# Side-chain choices for a minibinder against a DUF6968 protein

How can a binder cover exposed hydrophobic side chains while accommodating the arginines and amides beside them? That is the problem posed by this site on a DUF6968 domain-containing protein from Hyphomicrobiales, where helices, strands and loops form one mixed surface. All structures and binding outcomes here are predicted by a model, not measured.

Target sequence: MIVASRTLRLIKDNITTDVVIELGGPEPDECAWTCRYDIHWPDGRVSSFATGVDEVQALHLALQRIGFDPYRSPHHRAGHLAWEQAGDGYGFPVPKNARHLLIGSDITFEG

Starting minibinder, 84 residues: GPKKIMEDYVAALKEAVKEANTPEEVTKLLEKAFKKTAKALAKATKGDEKLSRKTFREFANLSLAASVDMYMAFDEKMRRKAAQ

Predicted structure:
Amino acid sequence: MIVASRTLRLIKDNITTDVVIELGGPEPDECAWTCRYDIHWPDGRVSSFATGVDEVQALHLALQRIGFDPYRSPHHRAGHLAWEQAGDGYGFPVPKNARHLLIGSDITFEG
Amino acid sequence: GPKKIMEDYVAALKEAVKEANTPEEVTKLLEKAFKKTAKALAKATKGDEKLSRKTFREFANLSLAASVDMYMAFDEKMRRKAAQ
Repeated sequence: MIVASRTLRLIKDNITTDVVIELGGPEPDECAWTCRYDIHWPDGRVSSFATGVDEVQALHLALQRIGFDPYRSPHHRAGHLAWEQAGDGYGFPVPKNARHLLIGSDITFEG
Repeated sequence: GPKKIMEDYVAALKEAVKEANTPEEVTKLLEKAFKKTAKALAKATKGDEKLSRKTFREFANLSLAASVDMYMAFDEKMRRKAAQ
């Protein structure tokens, strides 16, 4: 079940394409919790997950995995990816060892 | 013990990602290694609930950090190949 979503915009050659990000709720998985997510890139869907000791850690880590994917994408590198404004970040937390990638408002709020 | 199991997990990932050729292979590698290691940690901490929870919390954080390192290493490998 999707519990949250955000749509980024891929802006290339005056064409805007939606990049839908969907976060699933935490589900029990043996002695842990797993939170799945999908990123619907126009050039291929990314489906993955994070696992945590409880529901909260699973959600927290899933959001960080989601936050990392835009930053490592070729669309971000080309400057074609935006949430609300290009160059202003995407509003997700990122893993500690990816914080050096942050731009714009993400530096202030997610850094 | 749990520390050694987590160290072996990271070492195994570093070696395995060298053989990956697609992002989907990296994702499957990470998922497989995570599940294998989670089972080993559960066995190693069986009967000690506090240690088990602390260990899994640490492992979950380690797995996130290791995933970042593996995807970045894979992305760099693919960029280097494309430039050849």

Each mutant carries one swap in the binder and is compared with the parent sequence, the best design up to that point.

## V68→L

Binder V68, in helix 3, touches target F68, P95 and N97. Would V68→L disrupt binding?

No, predicted binding looks undisturbed, and valine stays. Leucine keeps target F68 and P95 but loses N97, which new contacts elsewhere may offset.

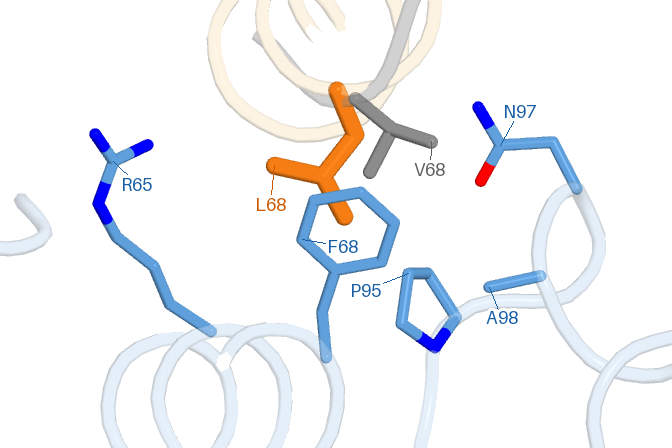
V68→L, with the old side chain gray, the new one orange, and target R65, F68, P95, N97 and A98 blue. Throughout, dashed lines are the polar contacts of just the one model drawn; some don't hold up in repeat predictions, and the text doesn't count them.

## S67→V

Binder S67, in helix 3, hydrogen-bonds to target R65. Is S67→V worth synthesizing for tighter binding?

Yes, the prediction favors it, and it becomes the parent sequence. Valine rests against target R65, perhaps suiting the arginine's hydrocarbon stem. Binder F34 and A60 also gain contacts with target F49 and T51, respectively.

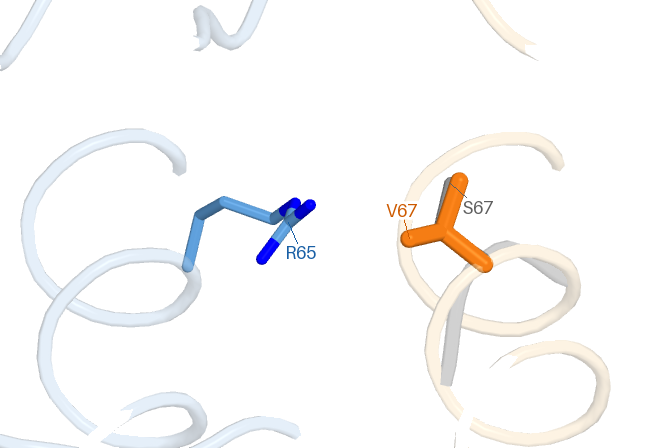
S67→V beside target R65.

## L64→W

Binder L64, in helix 3, lies among target L61, Q64, R65 and P95. Does L64→W sacrifice binding strength?

Yes, predicted strength falls sharply. Tryptophan trades target R65 for K96 and hydrogen-bonds to Q64, while binder R57 loses its backbone hydrogen bond to target Q57. The ring is probably too bulky here.

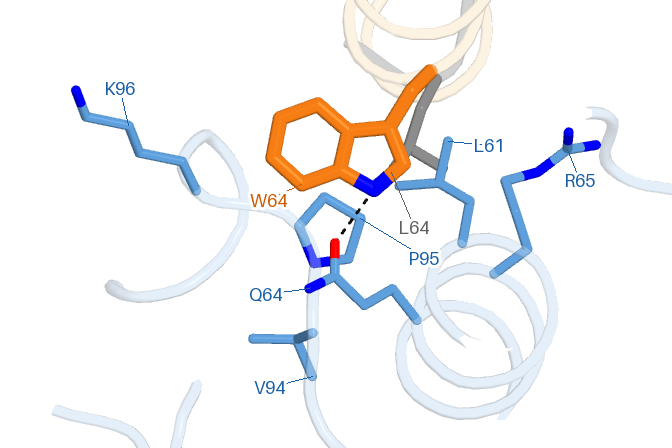
L64→W among target L61, Q64, R65, P95 and K96.

## L64→K

Binder L64 remains against target L61, Q64, R65 and P95. Is L64→K a neutral change for binding?

No, it is predicted to be detrimental. Lysine keeps only target L61 and P95, and contacts earlier in helix 3 disappear. A positive charge may be unwelcome near target R65.

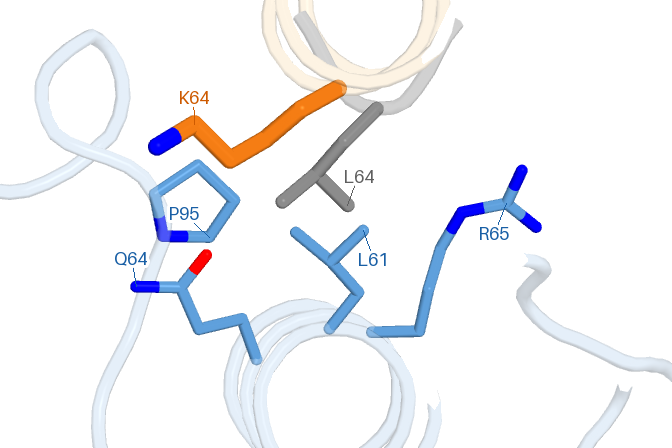
L64→K with target L61, Q64, R65 and P95.

## A65→E

Binder A65, in helix 3, hydrogen-bonds through its backbone to target N97. Does A65→E leave binding better or worse than in the parent sequence?

Neither; modelled binding is about equal, so alanine stays. Glutamate keeps the bond and leans on target N97, while other contacts shift. A backbone bond plausibly depends little on the side chain.

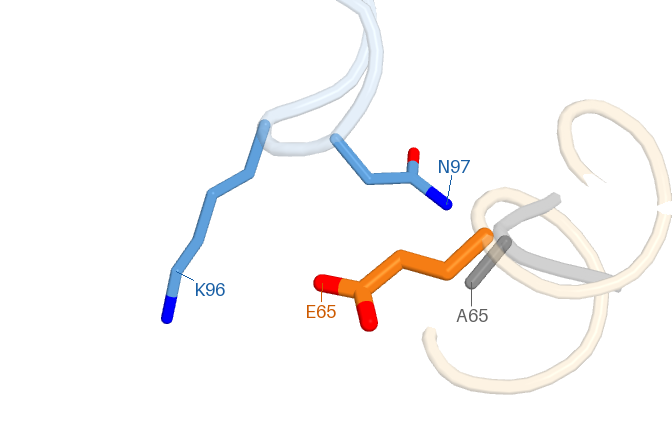
A65→E near target K96 and N97.

## F56→M

In the parent sequence, F56 of helix 3 touches target loop residue C31. Would F56→M disrupt binding?

Yes, computed binding weakens. Methionine meets target A32, T51 and V53 instead, while binder A60, L64 and M72 lose contacts. The rigid ring may seat the helix better than a flexible chain does.

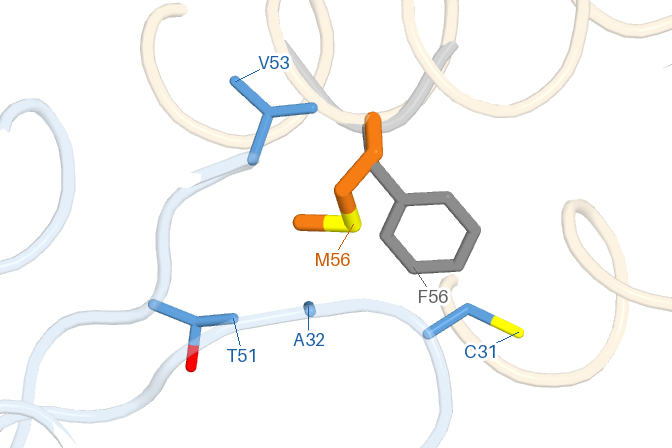
F56→M with target C31, A32, T51 and V53.

## V68→N

Binder V68 sits against target F68, P95 and N97. Is V68→N worth making if the goal is tighter binding?

No, it is expected to bind worse. Asparagine keeps target F68 and P95 and hydrogen-bonds to N97, but that bond may not repay burying an amide and losing valine's shape.

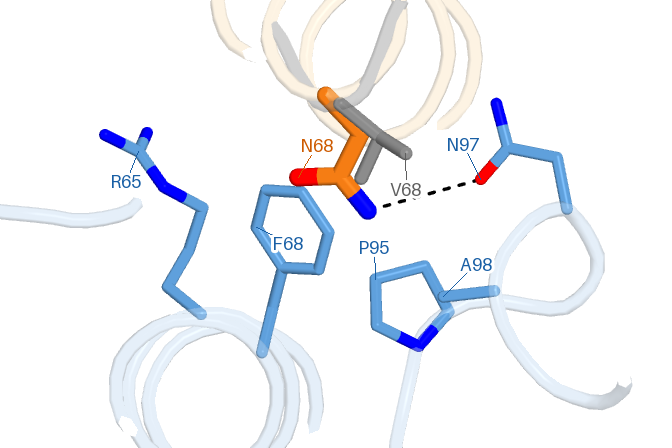
V68→N near target F68, P95 and N97.

## R57→P

Binder R57, in helix 3, touches target V53 and makes a backbone hydrogen bond to target Q57. Does R57→P cost binding strength?

Yes, predicted strength is sacrificed. Proline only grazes target Q57, and binder R53 and A60 lose contacts too. Lacking a backbone NH, proline probably distorts the helix.

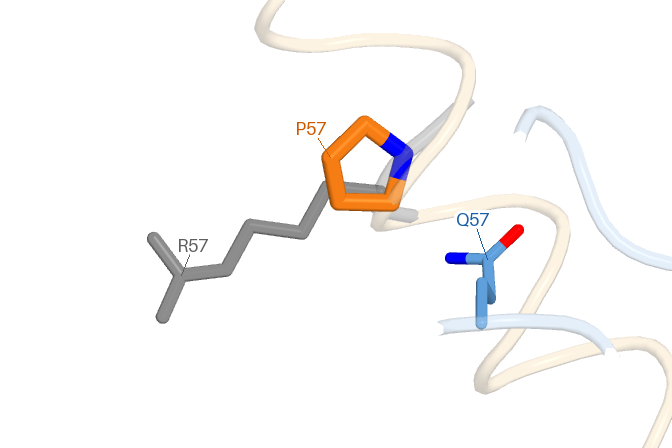
R57→P near target Q57, with the old binder laid onto the new pose.

## V68→H

Binder V68 offers a small nonpolar surface to target F68, P95 and N97. Is V68→H neutral for binding?

No, it is highly detrimental in the prediction. Histidine touches target F68, N97 and A98 and hydrogen-bonds to the N97 backbone, but leaves P95. Its ring seems a poor fit for valine's space.

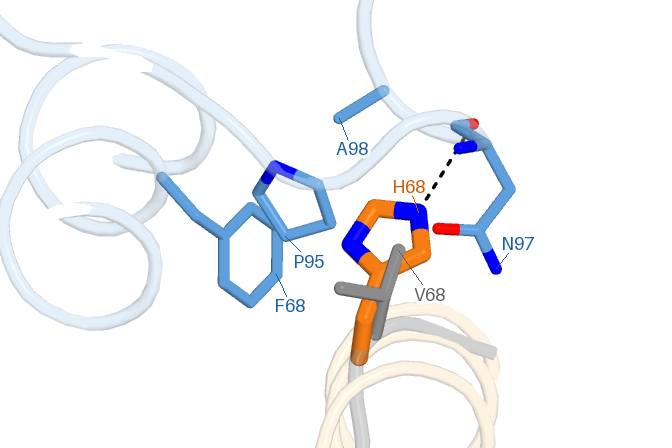
V68→H among target F68, P95, N97 and A98.

## L64→G

Binder L64 reaches target L61, Q64, R65 and P95. With that side chain removed by L64→G, does the mutant hold the target more or less tightly than the parent sequence does?

Neither; predicted binding is about equal, and leucine stays. Glycine only brushes target R65 and P95, while binder E31, K35 and N61 gain contacts that may compensate. Avoiding bulk or positive charge here apparently matters more than filling the space.

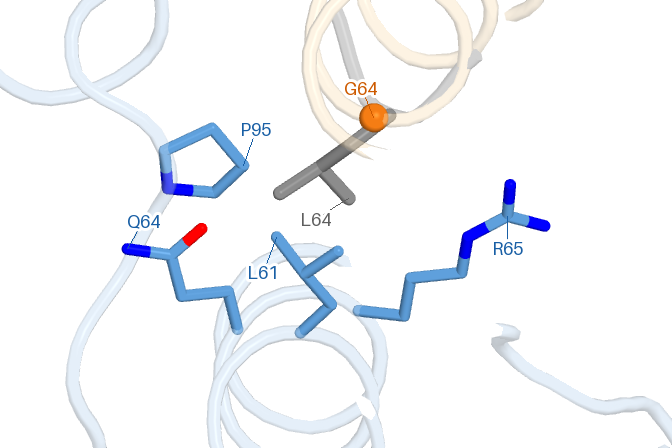
L64→G with target L61, Q64, R65 and P95.

## V68→L alongside V67

With V67 in the parent sequence, binder V68 still meets target F68, P95 and N97. Would V68→L disrupt binding in this setting?

Yes, this time modelled binding suffers. Leucine again loses target N97, and despite gains elsewhere, binder V67 loses target R65, with further losses at binder A60 and L64. The neighboring valine may make leucine harder to accommodate.

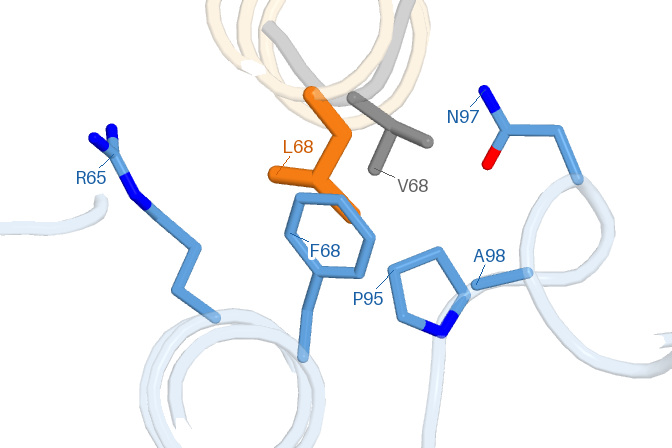
V68→L beside target R65, F68, P95 and N97.

## P23→D

Binder P23, in helix 2, makes no lasting contact with the target. Is P23→D worth synthesizing for tighter binding?

Yes, predicted binding improves, and this mutant becomes the parent sequence. Aspartate forms a salt bridge with target R72, the likely source of the gain. Binder N61 also hydrogen-bonds to target Q57, while binder V67 leaves target R65.

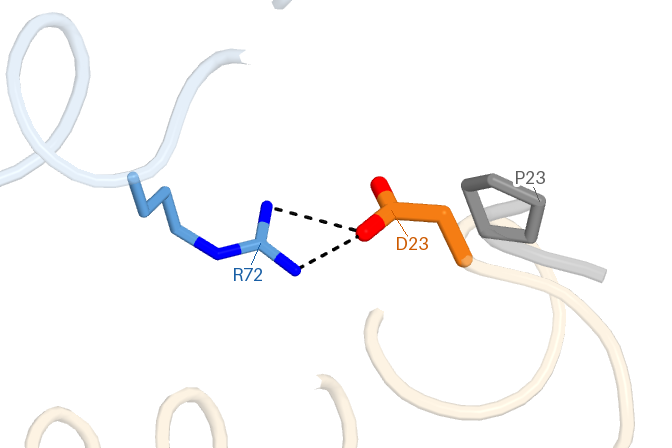
P23→D beside target R72.

## L64→W alongside D23

In the new parent sequence, L64 still contacts target L61, Q64, R65 and P95. Does L64→W sacrifice strength here?

Yes, computed strength again drops steeply. Tryptophan retains all those partners, so the contacts alone do not explain the loss, though crowding remains plausible.

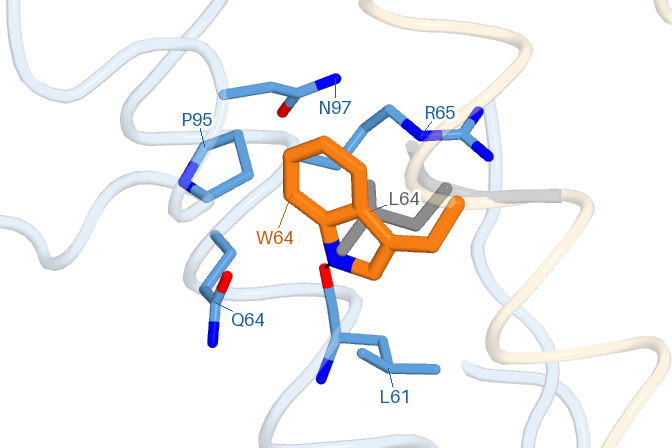
L64→W among target L61, Q64, R65, P95 and N97.

## A60→E

Binder A60, in helix 3, rests on target strand residue T51. Is A60→E a neutral change for binding?

No, it is predicted to be very harmful. Glutamate hydrogen-bonds to target T51 and also touches G52 and Q57, while binder F56 loses target C31. Burying a larger, charged group probably costs more than the bond returns.

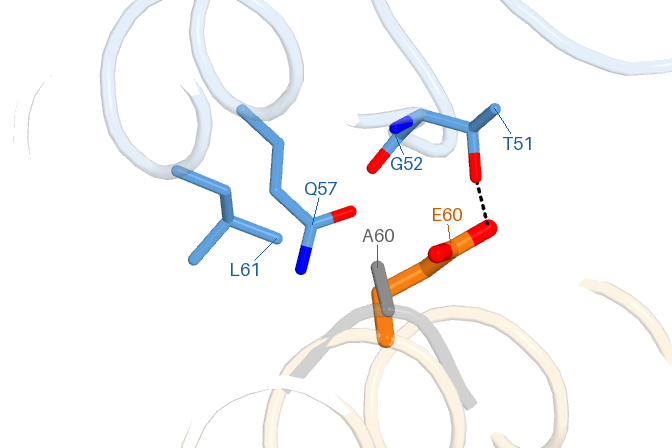
A60→E with target T51, G52, Q57 and L61.

## A38→G

Binder A38, in helix 2, has no consistent partner on the target. Does A38→G leave binding better or worse?

Neither; expected binding is about the same, and alanine stays. Glycine also lacks a partner, which probably explains the indifference, although binder D75 now touches target R72.

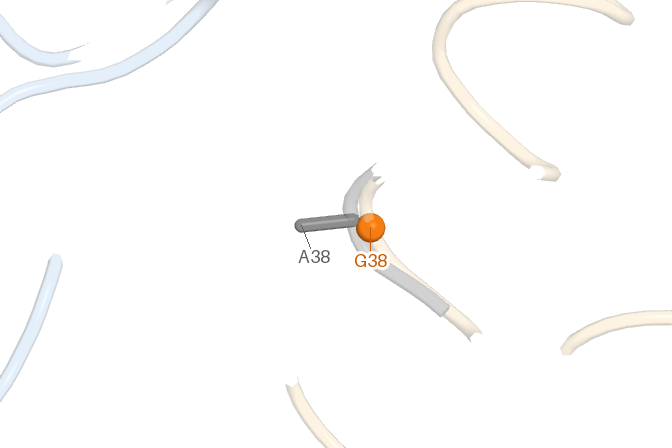
A38→G, with no target residue close enough to be drawn.

## V68→T

Binder V68 now touches target F68 and N97. Would V68→T disrupt binding?

No, it enhances predicted binding and joins the parent sequence. Threonine keeps both partners and reaches target P95. Binder E31, K35 and R79 gain contacts, while binder L64 loses target L61. Unlike leucine, asparagine and histidine, threonine preserves valine's compact, β-branched shape, and its hydroxyl may suit this partly polar patch.

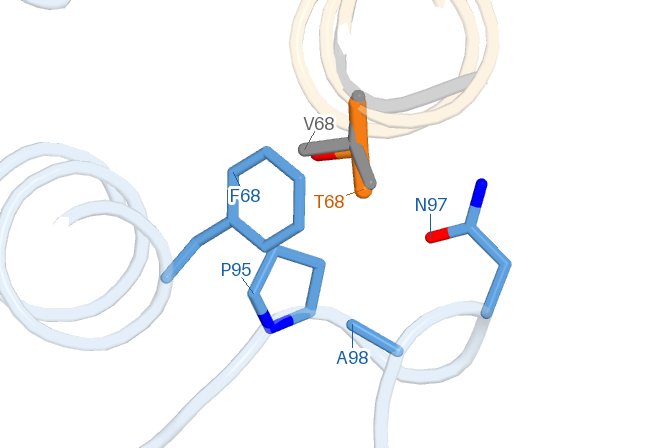
V68→T among target F68, P95, N97 and A98.

## E31→W

Binder E31, in helix 2, hydrogen-bonds to target S48 and lies against target F49. Is E31→W worth making for tighter binding?

No, it is predicted to bind worse, so glutamate stays. Tryptophan still touches target F49, but the hydrogen bond goes, as does binder K35's contact with that ring. Extra aromatic surface apparently cannot replace them.

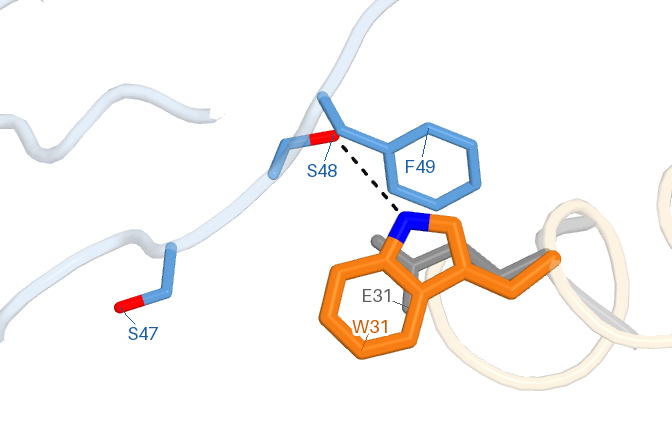
E31→W beside target S47, S48 and F49.

## What this target wants from a binder

The best design overall carries P23→D + S67→V + V68→T. It is predicted to bind far better than the start, with a confidently modelled interface.

Final sequence: GPKKIMEDYVAALKEAVKEANTDEEVTKLLEKAFKKTAKALAKATKGDEKLSRKTFREFANLSLAAVTDMYMAFDEKMRRKAAQ

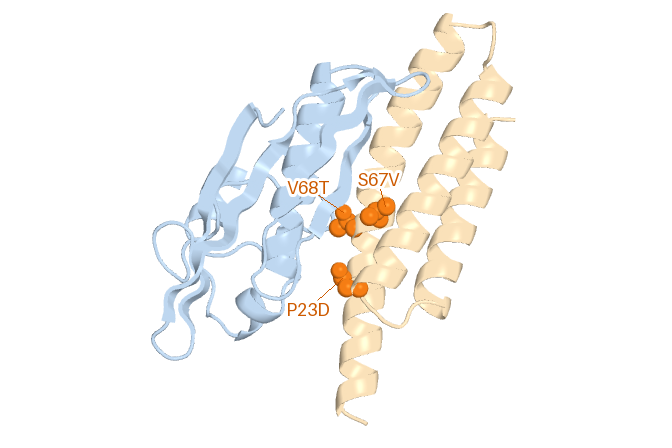
The final complex, with the target pale blue, the binder pale orange and side chains that differ from the start as orange spheres.

Binder helix 3 carries most of the interface. The predictions favor phenylalanine over methionine at 56, small alanine at 60, valine over serine at 67 and a compact β-branched residue at 68, preferably threonine. Binder Y71 and M72 help cover target F68, while binder R57, N61, A65 and D69 supply hydrogen bonds to target Q57 or N97.

On helix 2, the predictions favor acidic residues: aspartate at 23, which joins binder D75 in pairing with target R72, and glutamate at 31, facing target S48. Binder F34 and K35 cover target F49.

The predictions disfavor tryptophan at binder positions 31 and 64, proline at 57, glutamate at 60, lysine at 64, and asparagine, histidine or, alongside V67, leucine at 68. Several of those mutants gain a hydrogen bond and still fare worse, suggesting that a side chain must first fit its space.